The target is a bacterial DUF3783 domain-containing protein: MNEAVLLYNYKGDRLKAVRNTLLSMKIPVKTAAKKDFSKPIGTLFGLKDIEPLPDDSPNFDDELMVIKDFPHLTFNVMLKKLESHGINKMPLICALTPDNSRWSGNRLYQKVSEDHLKDNNLKVKL

The starting design is a 64-residue minibinder: MDIKDLDPKNMEILEEKIIEDEDGKEVTGLYVFYYIEKGIHIFYLYIDDNGKYKMIILYTLYYV

Co-folded model of the target and the binder:
Amino acid sequence: MNEAVLLYNYKGDRLKAVRNTLLSMKIPVKTAAKKDFSKPIGTLFGLKDIEPLPDDSPNFDDELMVIKDFPHLTFNVMLKKLESHGINKMPLICALTPDNSRWSGNRLYQKVSEDHLKDNNLKVKL
Amino acid sequence: MDIKDLDPKNMEILEEKIIEDEDGKEVTGLYVFYYIEKGIHIFYLYIDDNGKYKMIILYTLYYV
Repeated sequence: MNEAVLLYNYKGDRLKAVRNTLLSMKIPVKTAAKKDFSKPIGTLFGLKDIEPLPDDSPNFDDELMVIKDFPHLTFNVMLKKLESHGINKMPLICALTPDNSRWSGNRLYQKVSEDHLKDNNLKVKL
Repeated sequence: MDIKDLDPKNMEILEEKIIEDEDGKEVTGLYVFYYIEKGIHIFYLYIDDNGKYKMIILYTLYYV
């Protein structure tokens, strides 16, 4: 059982709902402090010997969720439980990968938010 | 992403349920995981009154 979740900028009732959901699934969850946004996401998950990549990306304020080692069934269960608690919009969700484990949360946010903006533009109505 | 671009080989249909369309009307929707290079799109797929497929995109899980 290696599932874990890392949260950026979740606050208040949304943070409580996410934490309670993950607790019910026995999945550990960590919230990054602002001082940790420049650290490798793999390091924040507790992986050892993560060599940071150089990174000038600024801190961000949007919610970001990073999931580690989630089978698709587990991910779907999490989404359904969050929905039952009124959480049905989480636009920035990324999986930890071997390639991105050296990235900071700041760098990851830039990439994921860019991809999400492109995806969202396909739905824009005038 | 357009309906015309969907490849059934990349679709995993997880369940069928009654959902609301854009106008609040009840329709039968398919809950779909759609695998793409950069991740998984998660959406409802349904057929409108004109027989056309429509999507309601819920999430994207990114693998970057």

The binder lays a four-stranded sheet against the target helix carrying H72, F75, N76 and K80. Its last strand pairs with the target strand at I93 to A95, and its tail reaches target W103 and K111. Every structure and binding effect here is computed; nothing is measured. Each trial is compared with the baseline, the best design so far.

## Trial 1: Y62->I

Binder Y62, on the last strand, makes backbone hydrogen bonds with target I93 and A95. Its side chain rests against target C94, V112, D115 and H116, and hydrogen bonds to H116 and D119. Does binding rise after Y62->I?

Prediction: No, it falls sharply. The variant has no reliable placement on the target. Isoleucine branches close to the backbone, which may fit this spot poorly.

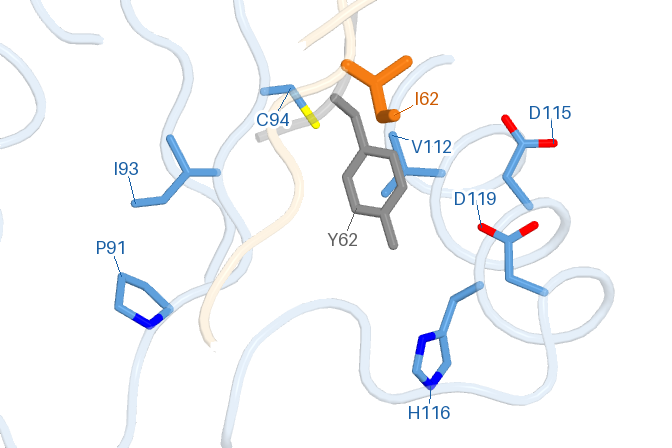
Y62->I near target V112, H116 and D119, with the old side chain gray, the new one orange and target residues blue. Dashes in these pictures mark polar contacts in a single prediction; the text goes by what most predictions agree on, which may be fewer bonds.

## Trial 2: L61->W

Next door, binder L61 sits in a hydrophobic pocket of target I67, F75, I93, C94 and A95. How does L61->W look for binding?

Prediction: Poor; binding deteriorates greatly. No convincing complex emerges, probably because tryptophan is too bulky for the pocket.

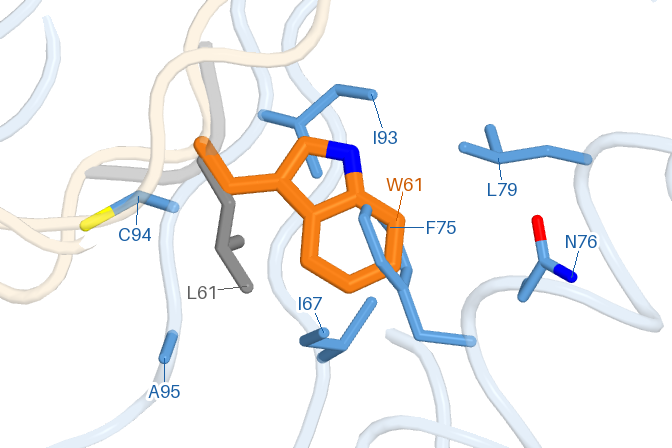
L61->W, overlaid on the baseline's pose, among target I67, F75 and I93.

## Trial 3: T28->L + I57->P

Binder T28, on the second strand, has no lasting target contact, while I57, on the last, leans on target K123. Does T28->L + I57->P improve affinity?

Prediction: Yes, affinity improves, and both substitutions join the baseline. Neither new residue holds a contact here, though binder Y59 gains a hydrogen bond to target E83. The benefit may be indirect and cannot be assigned to either substitution.

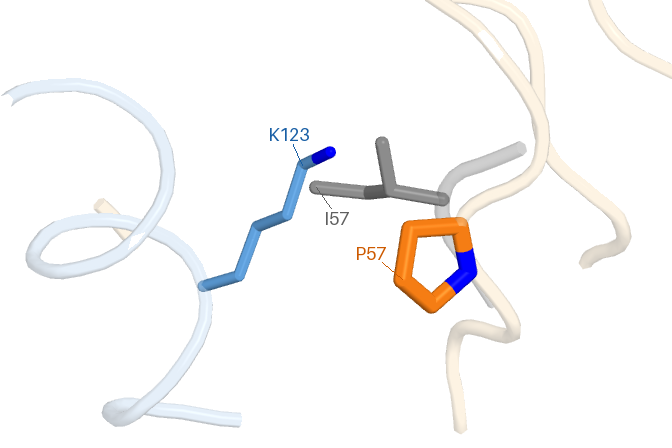
I57->P beside target K123.

## Trial 4: V64->W

The binder's last residue, V64, nestles against target W103 and K111. Is the design a worse binder after V64->W?

Prediction: Yes, it binds far worse. Tryptophan adds contacts with target V112 and D115, and its backbone bonds to target T97 and N100. However, hydrogen bonds from binder Y59 to target E83 and binder Y62 to target H116 disappear. Accommodating the large ring may unsettle the last strand.

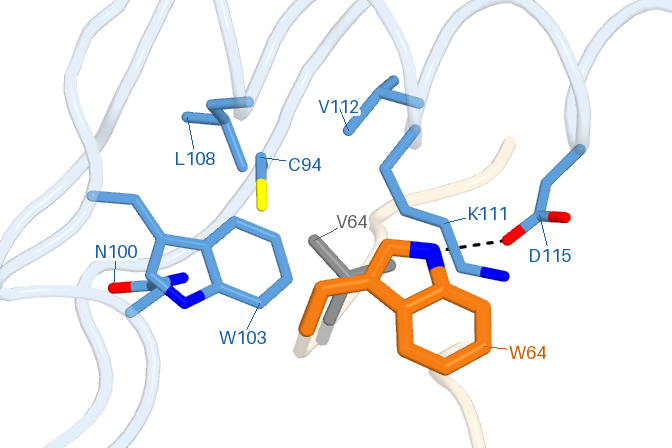
V64->W among target W103, K111, V112 and D115.

## Trial 5: Y31->R

On the second strand, binder Y31 hydrogen bonds to target N76 and lies against N76 and K80. How does the Y31->R variant compare with the baseline in affinity?

Prediction: It far outperforms the baseline and replaces it. Arginine keeps the hydrogen bond and the contact with target K80, and adds a salt bridge to target E83. That charge pairing likely drives the gain.

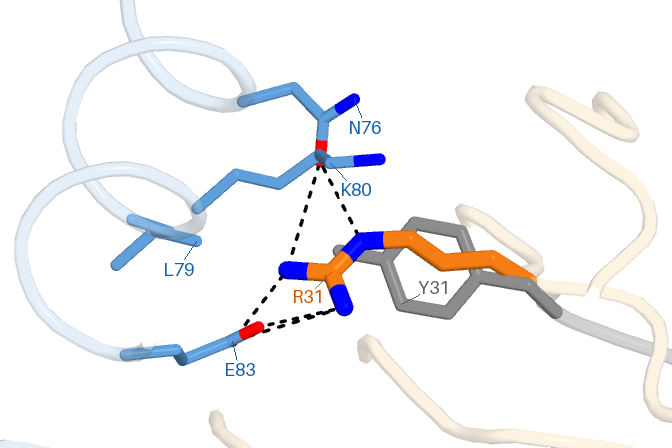
Y31->R facing target N76, K80 and E83.

## Trial 6: L14->V + L58->T

Binder L14, on the first strand, rests on target N76; L58, on the last, grazes target N88. Does binding rise after L14->V + L58->T?

Prediction: No, it falls steeply. T58 gains a backbone hydrogen bond with target M90, but V14 loses steady contact, and binder R31 lets go of target N76 and K80. A looser hold on the helix may be responsible, though the substitutions' effects cannot be separated.

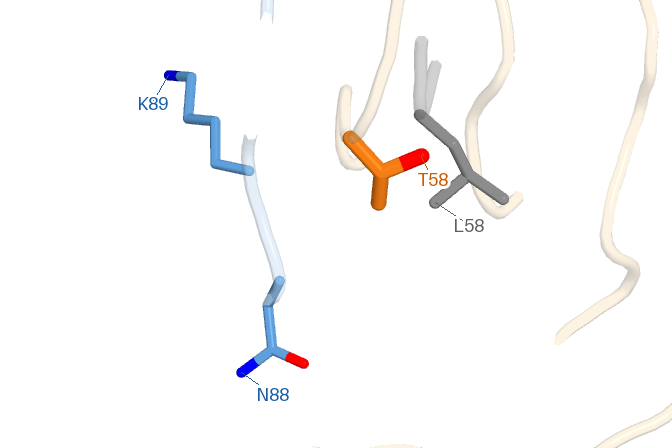
L58->T beside target N88 and K89.

## Trial 7: F33->L + Y62->Q

Binder F33, on the second strand, covers target H72, F75 and N76, while Y62 pairs with the target strand and reaches target H116 and D119. How does F33->L + Y62->Q look for binding?

Prediction: Unremarkable, with binding about unchanged, so the baseline stays. L33 touches only target H72, but binder I40 and I42 take up contact with target F75, perhaps compensating. Q62 preserves the strand pairing and hydrogen bonds to the backbone of target V112. Position 62 apparently can do without a ring, and glutamine avoids isoleucine's early branch.

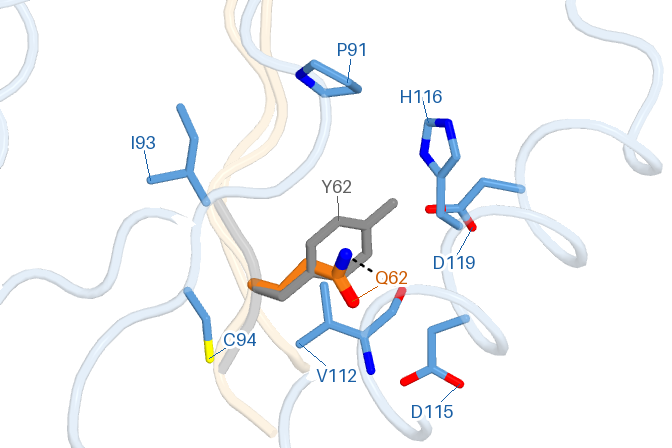
Y62->Q near target I93, V112 and H116.

## Trial 8: R31->K + Y63->L

Binder R31 spans target N76, K80 and E83. In the binder's tail, Y63 hydrogen bonds to target H72 and rests on A95. Does R31->K + Y63->L improve affinity?

Prediction: No, affinity drops substantially. K31 keeps only the bond to target N76, L63 merely brushes target A95 and T97, and binder Y59 loses target E83. Lysine may lack arginine's reach, but removing the tail's ring could also matter.

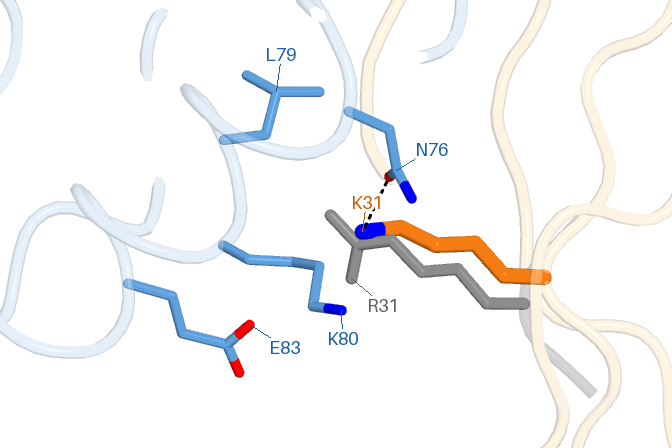
R31->K facing target N76, K80 and E83.

## Trial 9: L61->A + Y63->F

Binder L61 fills the hydrophobic pocket, and Y63 touches target H72 and A95. Is the design a worse binder after L61->A + Y63->F?

Prediction: Yes, it binds worse. Alanine reaches only target F75 and I93, while phenylalanine keeps target A95 but lacks the hydroxyl for H72. An underfilled pocket is a plausible cause, though neither substitution is tested alone.

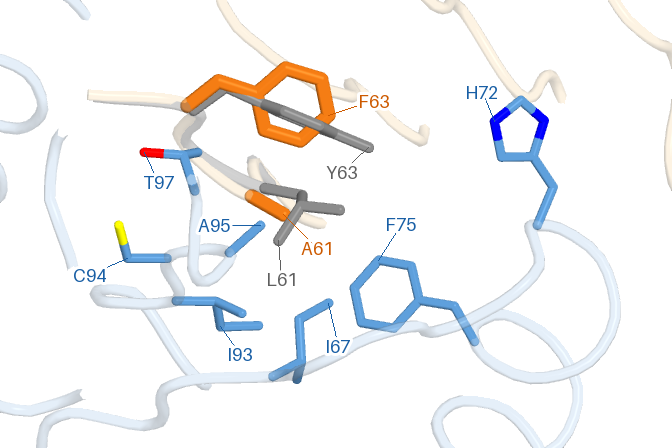
L61->A + Y63->F among target I67, H72, F75, I93 and A95.

## Trial 10: L14->P + I40->L

Binder L14 meets target N76, and I40, on the third strand, meets target H72. How does L14->P + I40->L compare with the baseline in affinity?

Prediction: It falls far short. L40 adds target F75, but binder F33 loses it, and P14 hardly reaches target N76. Proline lacks a backbone NH and may distort the first strand. Both pairs that replace L14 fare badly, which implicates that position without isolating it.

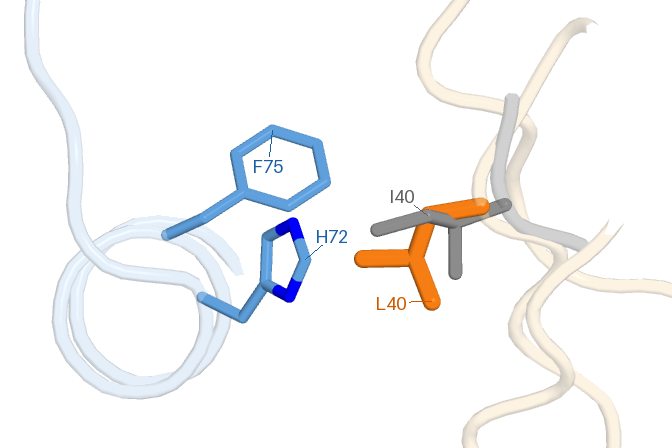
I40->L beside target H72 and F75.

## Trial 11: R31->W + Y35->S + T60->L + V64->T

Binder R31 pairs with target E83, and second-strand Y35 hydrogen bonds to target H72. Last-strand T60 skims target I93 and D119, while V64 sits against target W103, K111 and V112. Does binding rise after R31->W + Y35->S + T60->L + V64->T?

Prediction: No, it falls a long way. The binder shifts position, and although L60 meets target D119, the salt bridge at 31, the contact at 35 and the backbone bonds from 64 to target T97 and N100 all vanish. Any of these losses could contribute.

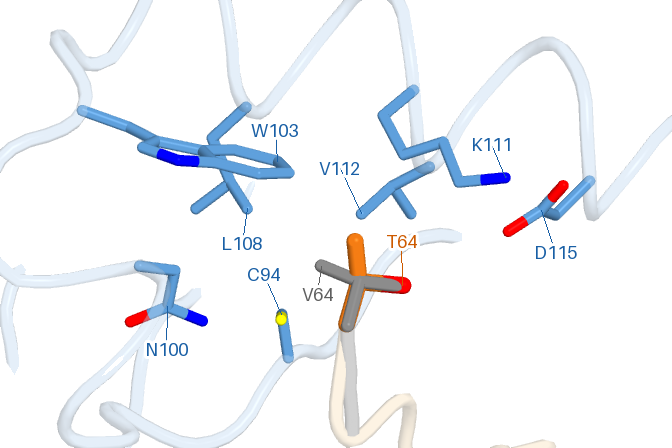
V64->T among target N100, W103, K111 and V112.

## Trial 12: E12->Q + K17->E + Y35->L + I36->T

Binder E12 and K17, on the first strand, and I36, on the second, have no regular target partner; Y35 rests on and hydrogen bonds to target H72. How does E12->Q + K17->E + Y35->L + I36->T look for binding?

Prediction: Promising: binding improves, and all four enter the baseline. Q12 hydrogen bonds to target H72 and L35 still lies against it, though binder Y63 loses its bond there. E17 forms a salt bridge with target K80, and T36 remains unengaged. Better polar matching along the helix probably helps, but no single substitution can claim the credit.

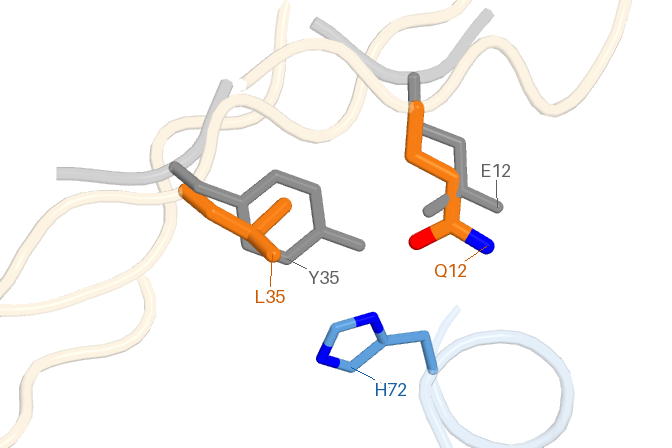
Y35->L + E12->Q around target H72.

## Trial 13: Q12->I + E15->Y + F33->G + L61->Y

Binder Q12 bonds to target H72, and first-strand E15 to target N76 and K80. Binder F33 covers the helix and L61 occupies the pocket. Does Q12->I + E15->Y + F33->G + L61->Y improve affinity?

Prediction: No, affinity drops severely. There is no trustworthy bound arrangement from which to read contacts. Tyrosine may crowd the pocket, as tryptophan seems to, while the other substitutions may loosen the hold on the helix.

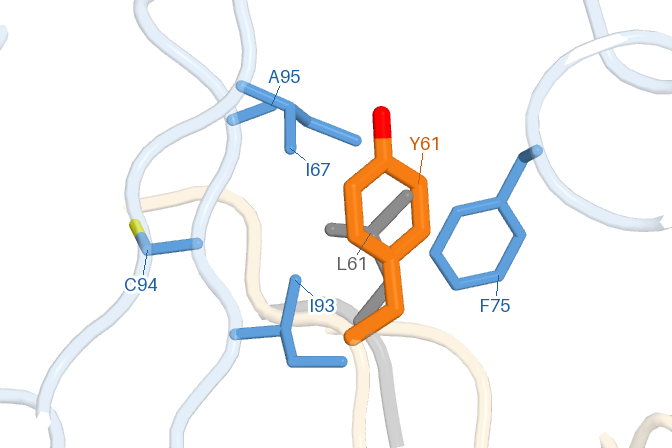
L61->Y among target I67, F75 and I93.

## Trial 14: Y59->F

On the last strand, binder Y59 lies against target L79, E83, N88 and M90, and hydrogen bonds to E83. Is the design a worse binder after Y59->F?

Prediction: No, it binds about the same, and the baseline stays. Phenylalanine gives up the hydrogen bond but keeps the packing and adds target K89. The ring seems to matter more than its hydroxyl.

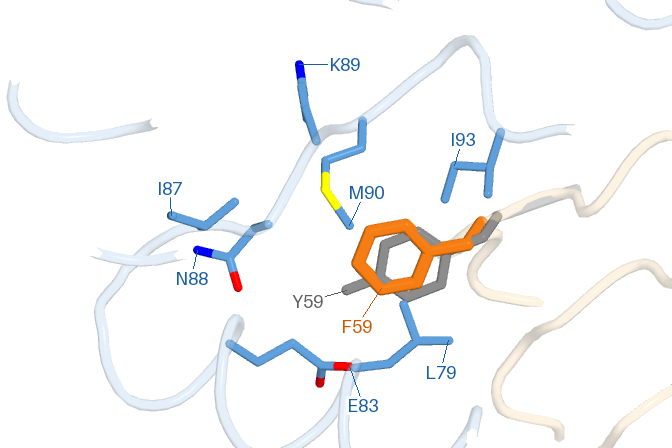
Y59->F among target L79, E83, N88 and M90.

## Trial 15: Q12->E + Y59->F

Binder Q12 hydrogen bonds to target H72, and Y59 to target E83. How does Q12->E + Y59->F compare with the baseline in affinity?

Prediction: It matches the baseline closely and is not carried forward. E12 also bonds to target H72, and F59 sits as it does in trial 14. This suggests that glutamine at 12 is not essential to the gain in trial 12.

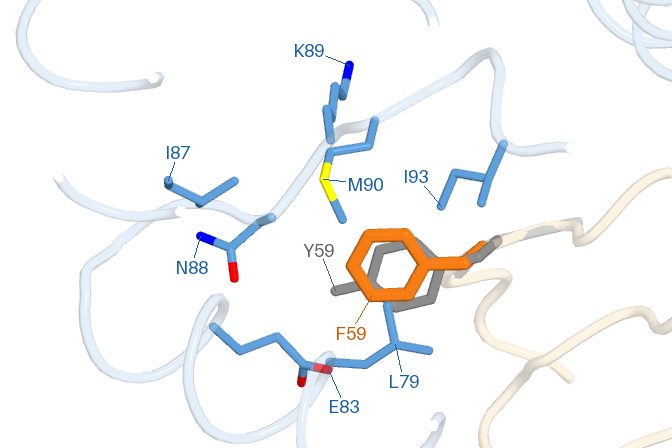
Y59->F near target E83, K89 and M90.

## Trial 16: F33->H

Binder F33 lies across target H72, F75 and N76. Does binding rise after F33->H?

Prediction: No, it falls. Histidine keeps only target N76. Leucine also sheds contacts here yet is tolerated alongside Y62->Q, so the trouble may be histidine's polarity.

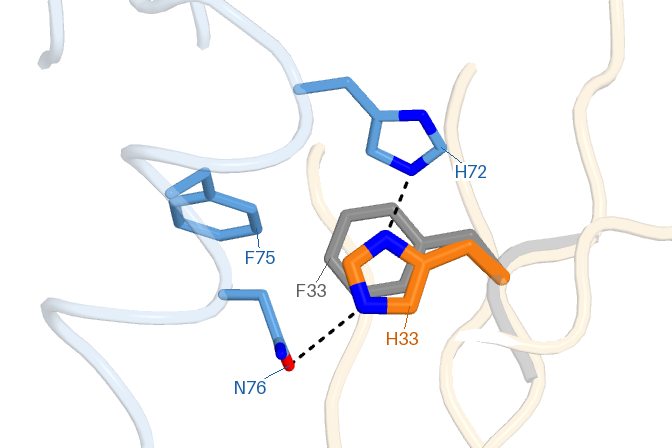
F33->H facing target H72, F75 and N76.

## What this target wants

The best design comes from trial 12 and is predicted to bind far better than the start, with a confidently modelled interface. It carries E12->Q + K17->E + T28->L + Y31->R + Y35->L + I36->T + I57->P.

Its sequence is: MDIKDLDPKNMQILEEEIIEDEDGKEVLGLRVFYLTEKGIHIFYLYIDDNGKYKMIPLYTLYYV

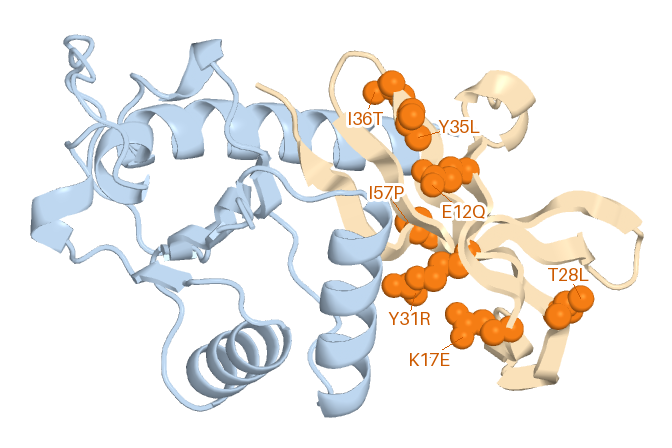
The final complex, with the target pale blue, the binder pale orange and side chains that differ from the start as orange spheres.

The predictions favor a binder strand that pairs with target I93 and A95 and places a medium-sized hydrophobic residue, leucine, in the pocket at position 61. Tyrosine or phenylalanine suits binder position 59. Tyrosine suits 62, with glutamine tolerated alongside F33->L, and compact valine suits 64.

Along the target helix, they favor arginine at binder position 31, the clearest single gain, to link target N76 and E83. The best design also sets glutamates at 15 and 17 against target K80, and nonpolar side chains at 14, 33, 35, 40 and 42 over target H72 to N76.

They disfavor tryptophan at binder positions 61 and 64, isoleucine at 62 and histidine at 33. Combined substitutions also suggest caution about shrinking L61 or replacing L14 or R31. A new contact is worth judging by what it costs the rest of the interface.